User: The target is an alkylmercury lyase from an unclassified Pseudogymnoascus, possibly just one domain of it: MASPKTIQIQLLYIHDCPLVEAVRAALAASLAGTHVPVTVTETMCDCSSPTLLVNGSDVTGRLRMSTTELSCRLDLPTKEQISAAIRGLDSTSRQH

The starting design is a 65-residue minibinder: SYERRYQQAVAQIEAAVAKVKSPAKIKRWIRAFRRDVRNFLKPNDPKLARKGERFLDRIERRHFN

Backbone model:
């Protein structure tokens, strides 16, 4: 009960990422509409930036392609994708 | 789709570039974006990848001659 209820959210980004604030804003807006316990961790790393994970899954559906190669991505998560991932709305149409 | 989120990201990049006054930072951003365009976008949507390259070239010319 306690473990599956707490949603783990990870925001991964590179130093000085120009897009991370847009993702932070989208995440904050999504969290304002939820009552489920969440834990948010931000990690600065050499990665595809920004990447937002909900329980280890990229909310955009993109698989992680590189663990060490620094890049900036053009497929940003939307508020709707984040909200759906938090509430599991995509899981009602397919098993994740 | 990639196109809709591409247009959103482009708008955010333009806004960020307009605010920053560091050519070195802009050059680093361009390099990082170009890497993602080539590694992710090109295999999945080559026509959009070409648009992404042209957009990044335009930013580079605007700021670096």

Where do they meet?

Expert: Mostly on the target's loops. The binder's first two helices cover a hydrophobic patch formed by target Pro18, Leu19, Leu74 and Leu76, with the target's charged Asp16, Arg62, Glu69 and Asp75 around it. All structures and binding effects described here are computed, and none is measured.

User: The first candidate is R5I. Binder Arg5, in helix 1, rests against target Asp75. What happens?

Expert: The calculation shows no real preference, so the starting sequence remains the working design. Ile5 has no steady contact with the target, which suggests that Arg5 contributes little in this setting.

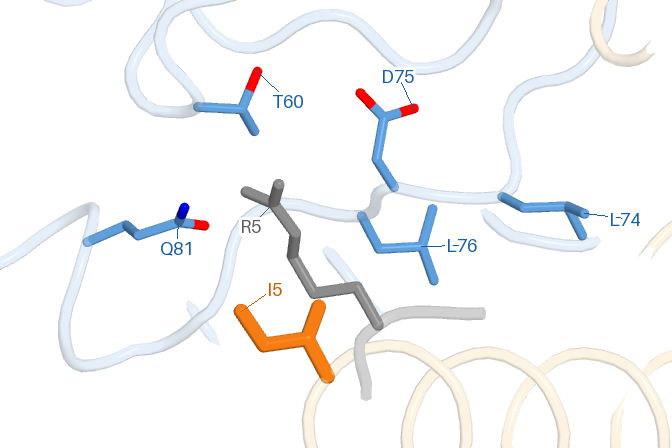
R5I near target Asp75 and Leu76, with the old side chain gray, the new one orange and target residues blue. These views use one predicted model apiece and draw its polar contacts as dashes; the text follows the consensus of the predictions, so the two can differ.

User: What about A32L? Ala32, in helix 2, touches target Ser71 and Cys72 and forms a backbone hydrogen bond with the latter.

Expert: This mutation is favored by the calculation and joins the working design. Leu32 keeps those contacts and also reaches target Leu70, while binder Arg28 gains a hydrogen bond to the backbone of target His15. The larger side chain probably buries hydrophobic surface that alanine cannot reach.

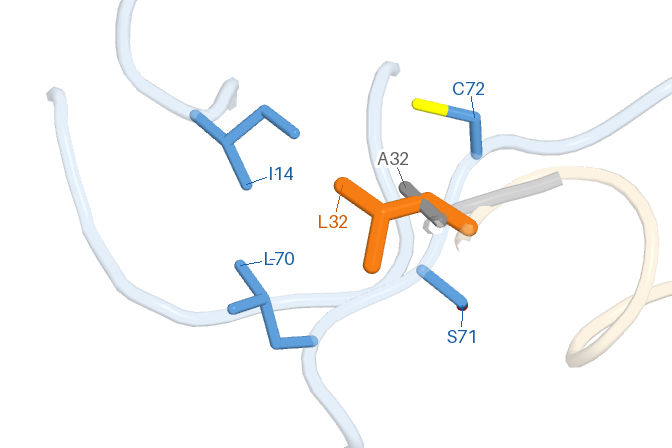
A32L beside target Leu70, Ser71 and Cys72.

User: And A9M with V37F? Ala9 lies against target Leu74 and Leu76, and Val37 grazes Leu74.

Expert: The calculation disfavors the pair. Met9 keeps only target Leu74, Phe37 still just grazes it, and binder Arg5 loses target Leu76 and Thr78. The added bulk may displace helix 1, though either mutation could be responsible.

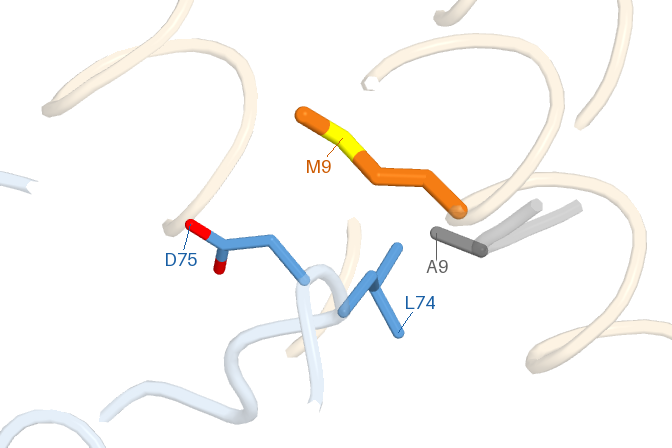
A9M by target Leu74 and Asp75, with the old binder overlaid on the new pose.

User: How do R35L and D36E fare? Arg35 touches target Ser71 and hydrogen-bonds to the Leu70 backbone. Asp36 forms a salt bridge with target Arg62 and touches Cys72 and Arg73, close to the like-charged Asp75.

Expert: They are disfavored. Leu35 only brushes target Leu70, whereas Glu36 keeps the salt bridge and adds a hydrogen bond to the target's Leu74 backbone. Losing the arginine's polar contact is the likelier cost, although neither mutation is isolated.

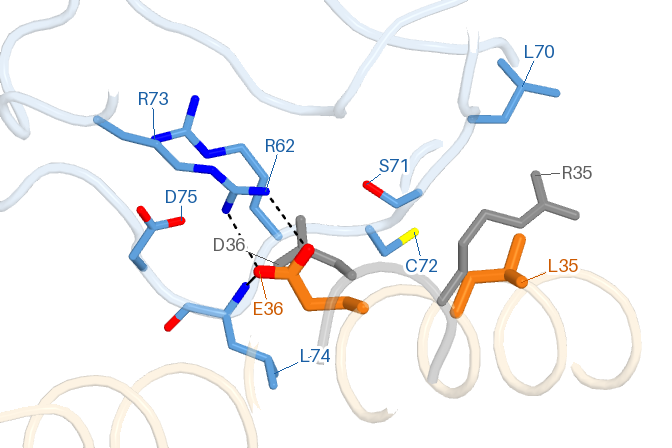
D36E and R35L with target Arg62 and the Leu70 to Asp75 loop.

User: Consider A11R and K47A, in helices 1 and 3. Neither original residue has a steady target contact.

Expert: The prediction is essentially unchanged, and the working design stays. The replacements make no steady contact either, which probably explains the indifference. Binder Arg5 merely trades target Leu76 for a hydrogen bond to the Thr60 backbone.

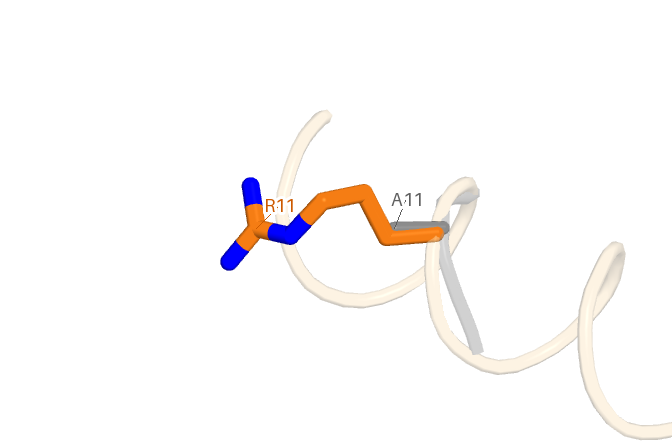
A11R, with no target residue close enough to draw.

User: What does D36K do alone? It replaces the acid paired with target Arg62.

Expert: The calculation disfavors it. Lys36 touches target Leu74 and hydrogen-bonds to the Cys72 backbone, but puts a positive charge beside Arg62. Binder Arg28 and Trp29 gain contacts while helix 1 loses some. Swapping attraction for repulsion probably shifts the binder on the site.

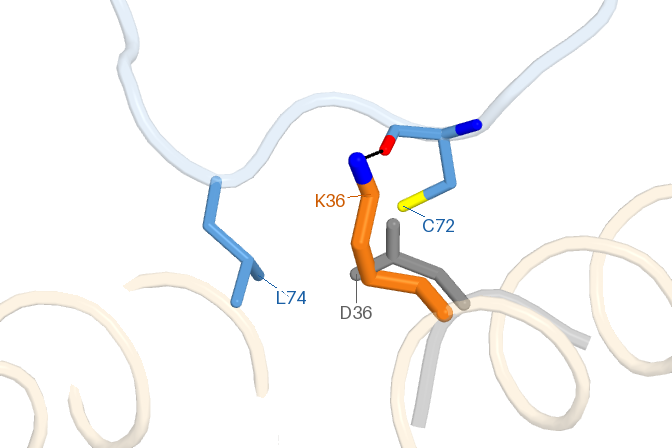
D36K by target Cys72 and Leu74, with the old binder overlaid on the new pose.

User: And Q8R with D36L? Gln8 skims target Thr78, and Asp36 bridges to target Arg62.

Expert: This candidate is strongly disfavored, with no reliable binding arrangement predicted and so no new contacts to read. Leucine cannot pair with target Arg62, a plausible cause, but Q8R may contribute.

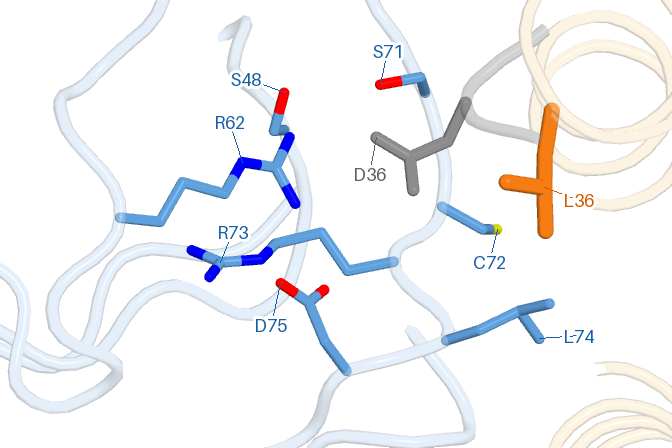
D36L among target Ser48, Arg62 and Ser71 to Asp75.

User: Take R28Q with L32I. Arg28 hydrogen-bonds to the target's His15 backbone, and Leu32 covers target Leu70, Ser71 and Cys72.

Expert: Together they are disfavored by the calculation. Gln28 makes no steady contact, and Ile32 no longer reaches target Leu70. Both gains from A32L disappear, suggesting that reach matters here and that leucine's isomer may be an imperfect substitute.

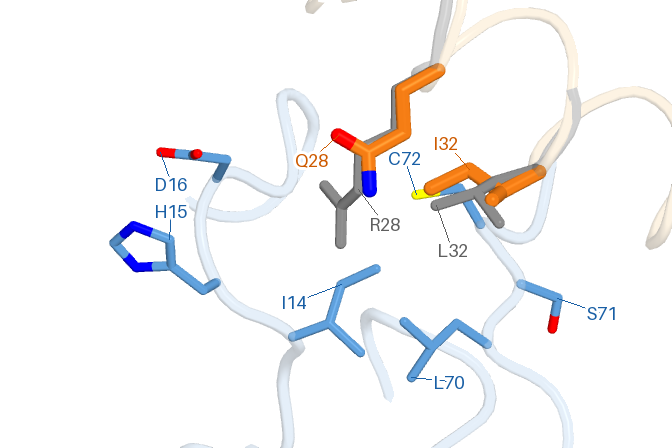
L32I and R28Q near target His15, Asp16 and Leu70 to Cys72.

User: What about Q12E with F40E? Gln12 touches target Ala22, and Phe40 lies against target Arg62.

Expert: The calculation favors them, and both enter the working design. Glu12 adds target Leu76 to its Ala22 contact, and Glu40 stays against target Arg62. Binder Arg5 gains a salt bridge with target Asp75 and a backbone hydrogen bond with Leu76, although binder Ala16 loosens from target Pro18. Helix 1 may be better seated, but the credit cannot be divided.

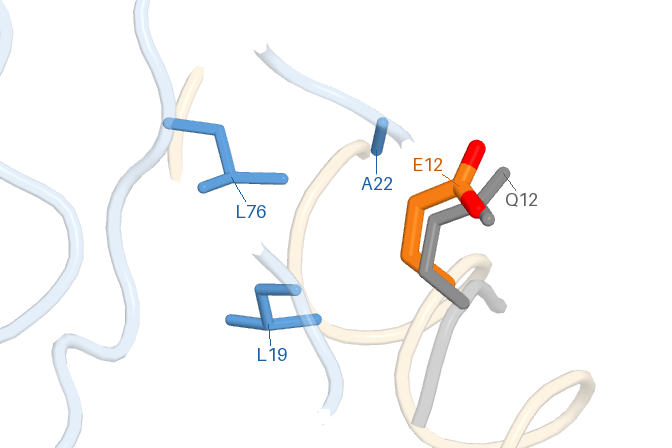
Q12E with target Leu19, Ala22 and Leu76.

User: Another candidate combines A9F, I13F, R35F and D36Y. Ala9 touches target Leu74 through Leu76, and Ile13 touches target Leu19. Arg35 and Asp36 form salt bridges with target Glu69 and Arg62, respectively.

Expert: It is heavily disfavored, and the calculation cannot place the binder with confidence. The aromatic rings remove both salt bridges and may crowd the interface, so no single cause stands out.

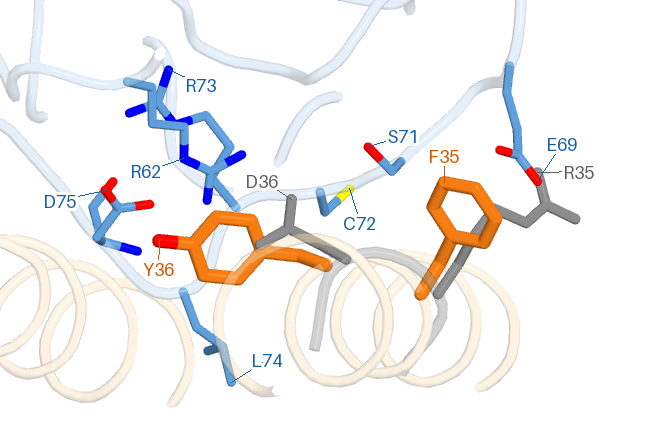
D36Y and R35F near target Arg62, Glu69 and Ser71 to Asp75.

User: And Y2F, R4A, K25E and E40V? Tyr2 touches target Asp75, Arg4 touches Thr78 and Glu40 touches Arg62. Lys25 forms a salt bridge with target Asp16.

Expert: These are disfavored by a wide margin. Phe2 only grazes target Asp75, Ala4 loses contact, and Val40 stays on target Arg62. Glu25 now faces target Asp16 with a like charge, and binder Arg5 loses its salt bridge. The charge reversal is a reasonable suspect, though the weakened contacts near the binder's N-terminus could also matter.

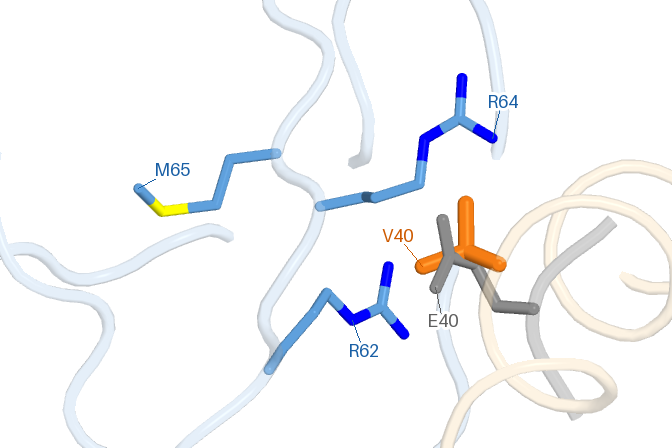
E40V beside target Arg62, Arg64 and Met65.

User: How about R5S with A9Y? Arg5 bridges to target Asp75, touches Thr60 and shares a backbone hydrogen bond with Leu76. Ala9 sits against target Leu74 through Leu76.

Expert: The calculation strongly disfavors this pair. Ser5 makes only glancing contacts, Tyr9 meets target Leu19 instead of the loop, and binder Glu12 loses target Leu76. As with A9M, a large residue at position 9 may keep helix 1 from settling, though R5S clouds that reading.

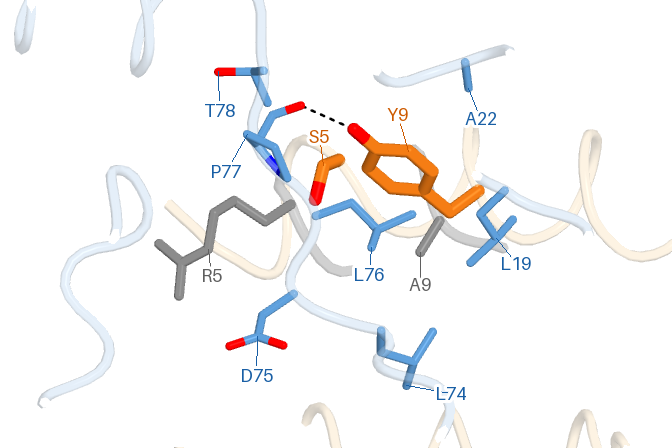
R5S and A9Y near target Leu19, Ala22 and Leu74 to Thr78.

User: Consider R5Q, A16G, K25F and L56M. Arg5 and Lys25 bridge to target Asp75 and Asp16, while Ala16 and Leu56 lightly touch target Pro18 and Leu74.

Expert: This set is sharply disfavored, leaving no dependable model of the complex. It removes both salt bridges and introduces glycine, which tends to destabilize helices. Any of these changes could contribute.

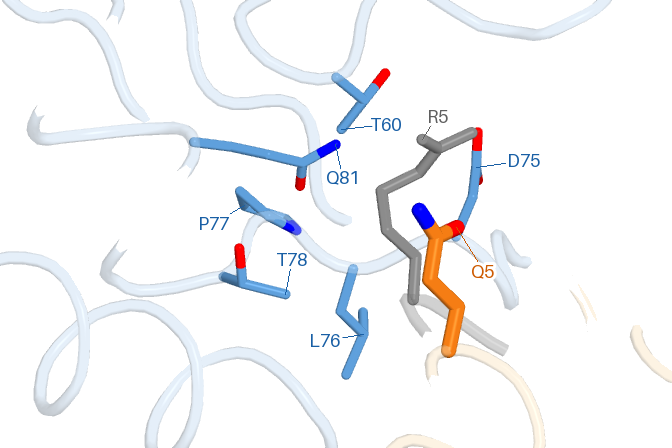
R5Q near target Thr60, Asp75 to Thr78 and Gln81.

User: What about R5Q with Q8N, D36E and E40F? Arg5 holds target Asp75 and Leu76, and Gln8 touches target Thr78. Asp36 bridges to target Arg62, which Glu40 also touches.

Expert: This combination is favored by the calculation and becomes the working design. Gln5 gives up the salt bridge but keeps the backbone bond to target Leu76 and hydrogen-bonds to target Gln81. Asn8 bonds to the backbone of target Leu76 and Pro77. Glu36 retains target Arg62 and reaches Ser48 and Ser71 with hydrogen bonds, while the restored Phe40 rests on Arg62.

The new polar contacts probably outweigh some packing lost by binder Ala9 and Val37. No mutation earns sole credit, but R5Q and D36E each appeared in a disfavored candidate earlier, so context matters.

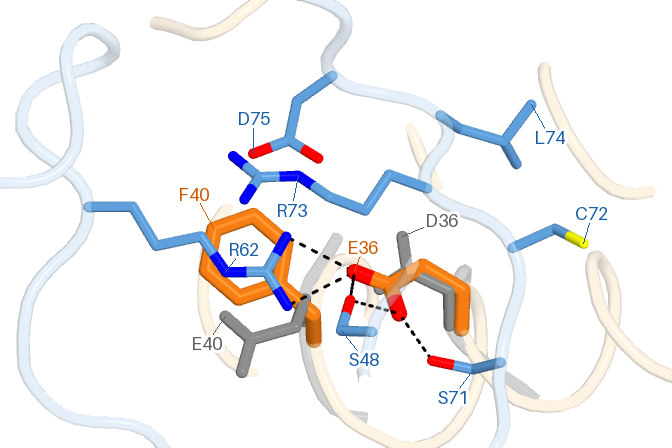
D36E and E40F with target Ser48, Arg62 and Ser71 to Asp75.

User: And Y6F with W29G? Tyr6 touches target Leu74. Trp29 lies on target Pro18 and hydrogen-bonds to the Asp16 backbone.

Expert: They are strongly disfavored. Phe6 stays on target Leu74 and adds a backbone hydrogen bond, but Gly29 has no steady contact. Binder Gln5 and Asn8 also lose their bonds to target Leu76. Removing tryptophan's ring and hydrogen-bond donor is the likelier cause.

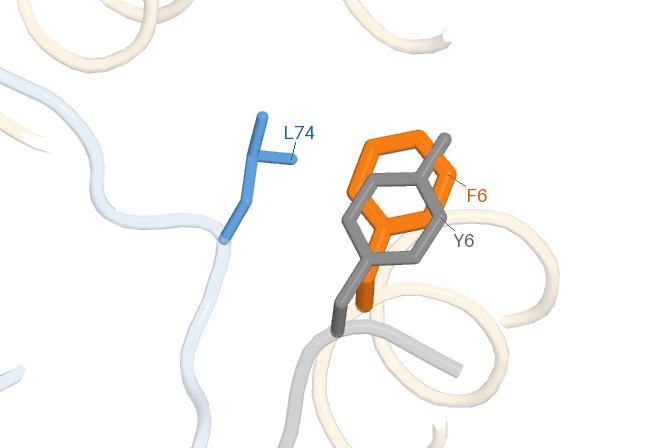
Y6F beside target Leu74.

User: What does R28D do? Arg28 hydrogen-bonds to the backbone of target His15.

Expert: The calculation disfavors it. Asp28 makes no steady contact, and binder Tyr6 loses target Leu74. Like glutamine earlier, aspartate probably lacks the reach, and its charge may be unwelcome near target Asp16.

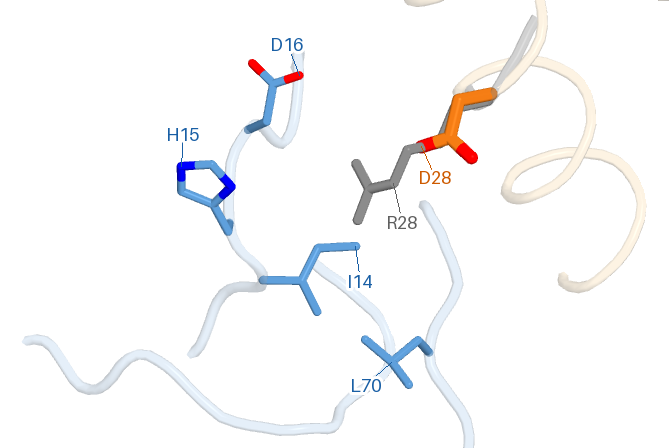
R28D near target Ile14, His15, Asp16 and Leu70.

User: Take L32A with E36K. Leu32 covers target Leu70 through Cys72, and Glu36 engages target Ser48, Ser71 and Arg62.

Expert: The pair is heavily disfavored, with no trustworthy placement of the binder. It undoes a favored mutation and brings back a positive charge disfavored on its own, so the costs probably add up.

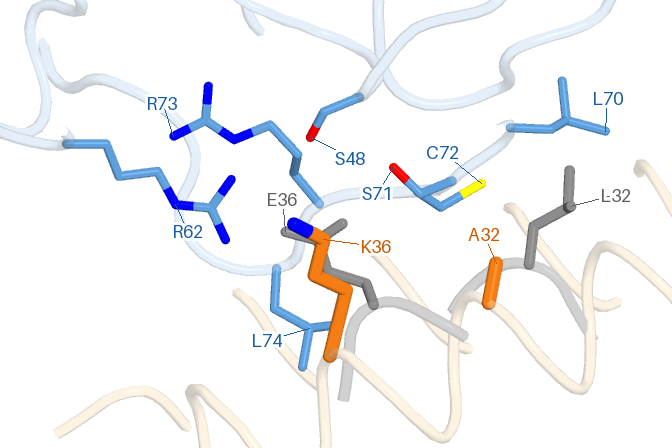
E36K and L32A near target Ser48, Arg62 and Leu70 to Leu74.

User: And R4K with E36M? Arg4 just brushes target Thr78, while Glu36 holds target Arg62 and the two serines.

Expert: The calculation disfavors this by a large margin and finds no convincing complex. R4K is conservative and peripheral, so E36M is the likelier cause: methionine has roughly glutamate's length but lacks its carboxylate.

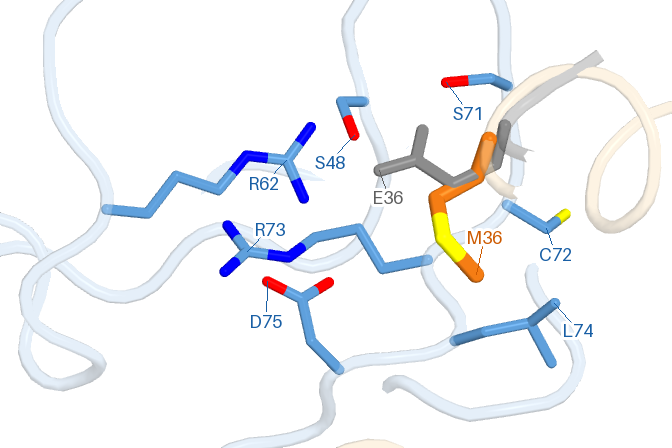
E36M near target Ser48, Arg62 and Ser71 to Asp75.

User: Which design comes out best overall?

Expert: The working design carrying R5Q, Q8N, Q12E, A32L and D36E, with Phe40 restored. It is strongly favored over the start, and its interface is predicted with confidence: SYERQYQNAVAEIEAAVAKVKSPAKIKRWIRLFRREVRNFLKPNDPKLARKGERFLDRIERRHFN

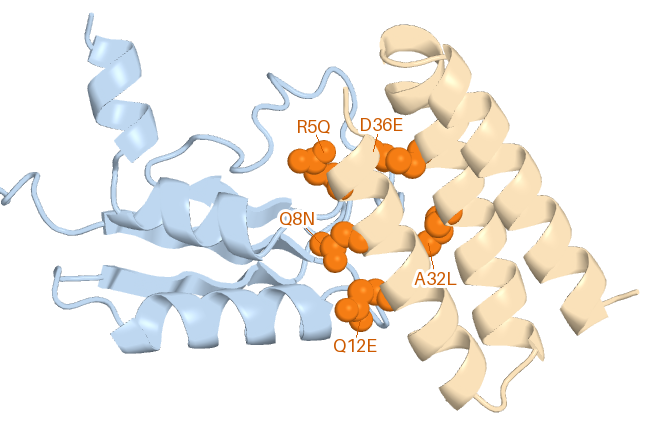
The final complex, with the target pale blue, the binder pale orange and side chains that differ from the start as orange spheres.

User: So what does this target want from a binder?

Expert: In helix 2, the predictions favor an acid at position 36 facing target Arg62, leucine at 32 reaching target Leu70, and arginine at 28 for the target's His15 backbone. They also support keeping Lys25 and Arg35 opposite target Asp16 and Glu69, and Trp29 on target Pro18, though those were only changed alongside others. Binder Phe33 spans the hydrophobic patch but was never varied.

In helix 1, they favor a small residue at 9, with Tyr6 and Ile13 on target Leu74 and Leu19. Polar Gln5, Asn8 and Glu12 line the region around target Leu76, although each arrived as part of a combination.

The predictions argue against a basic or uncharged residue at 36, shorter side chains at 28, 29 or 32, bulk at 9, and an acid facing target Asp16.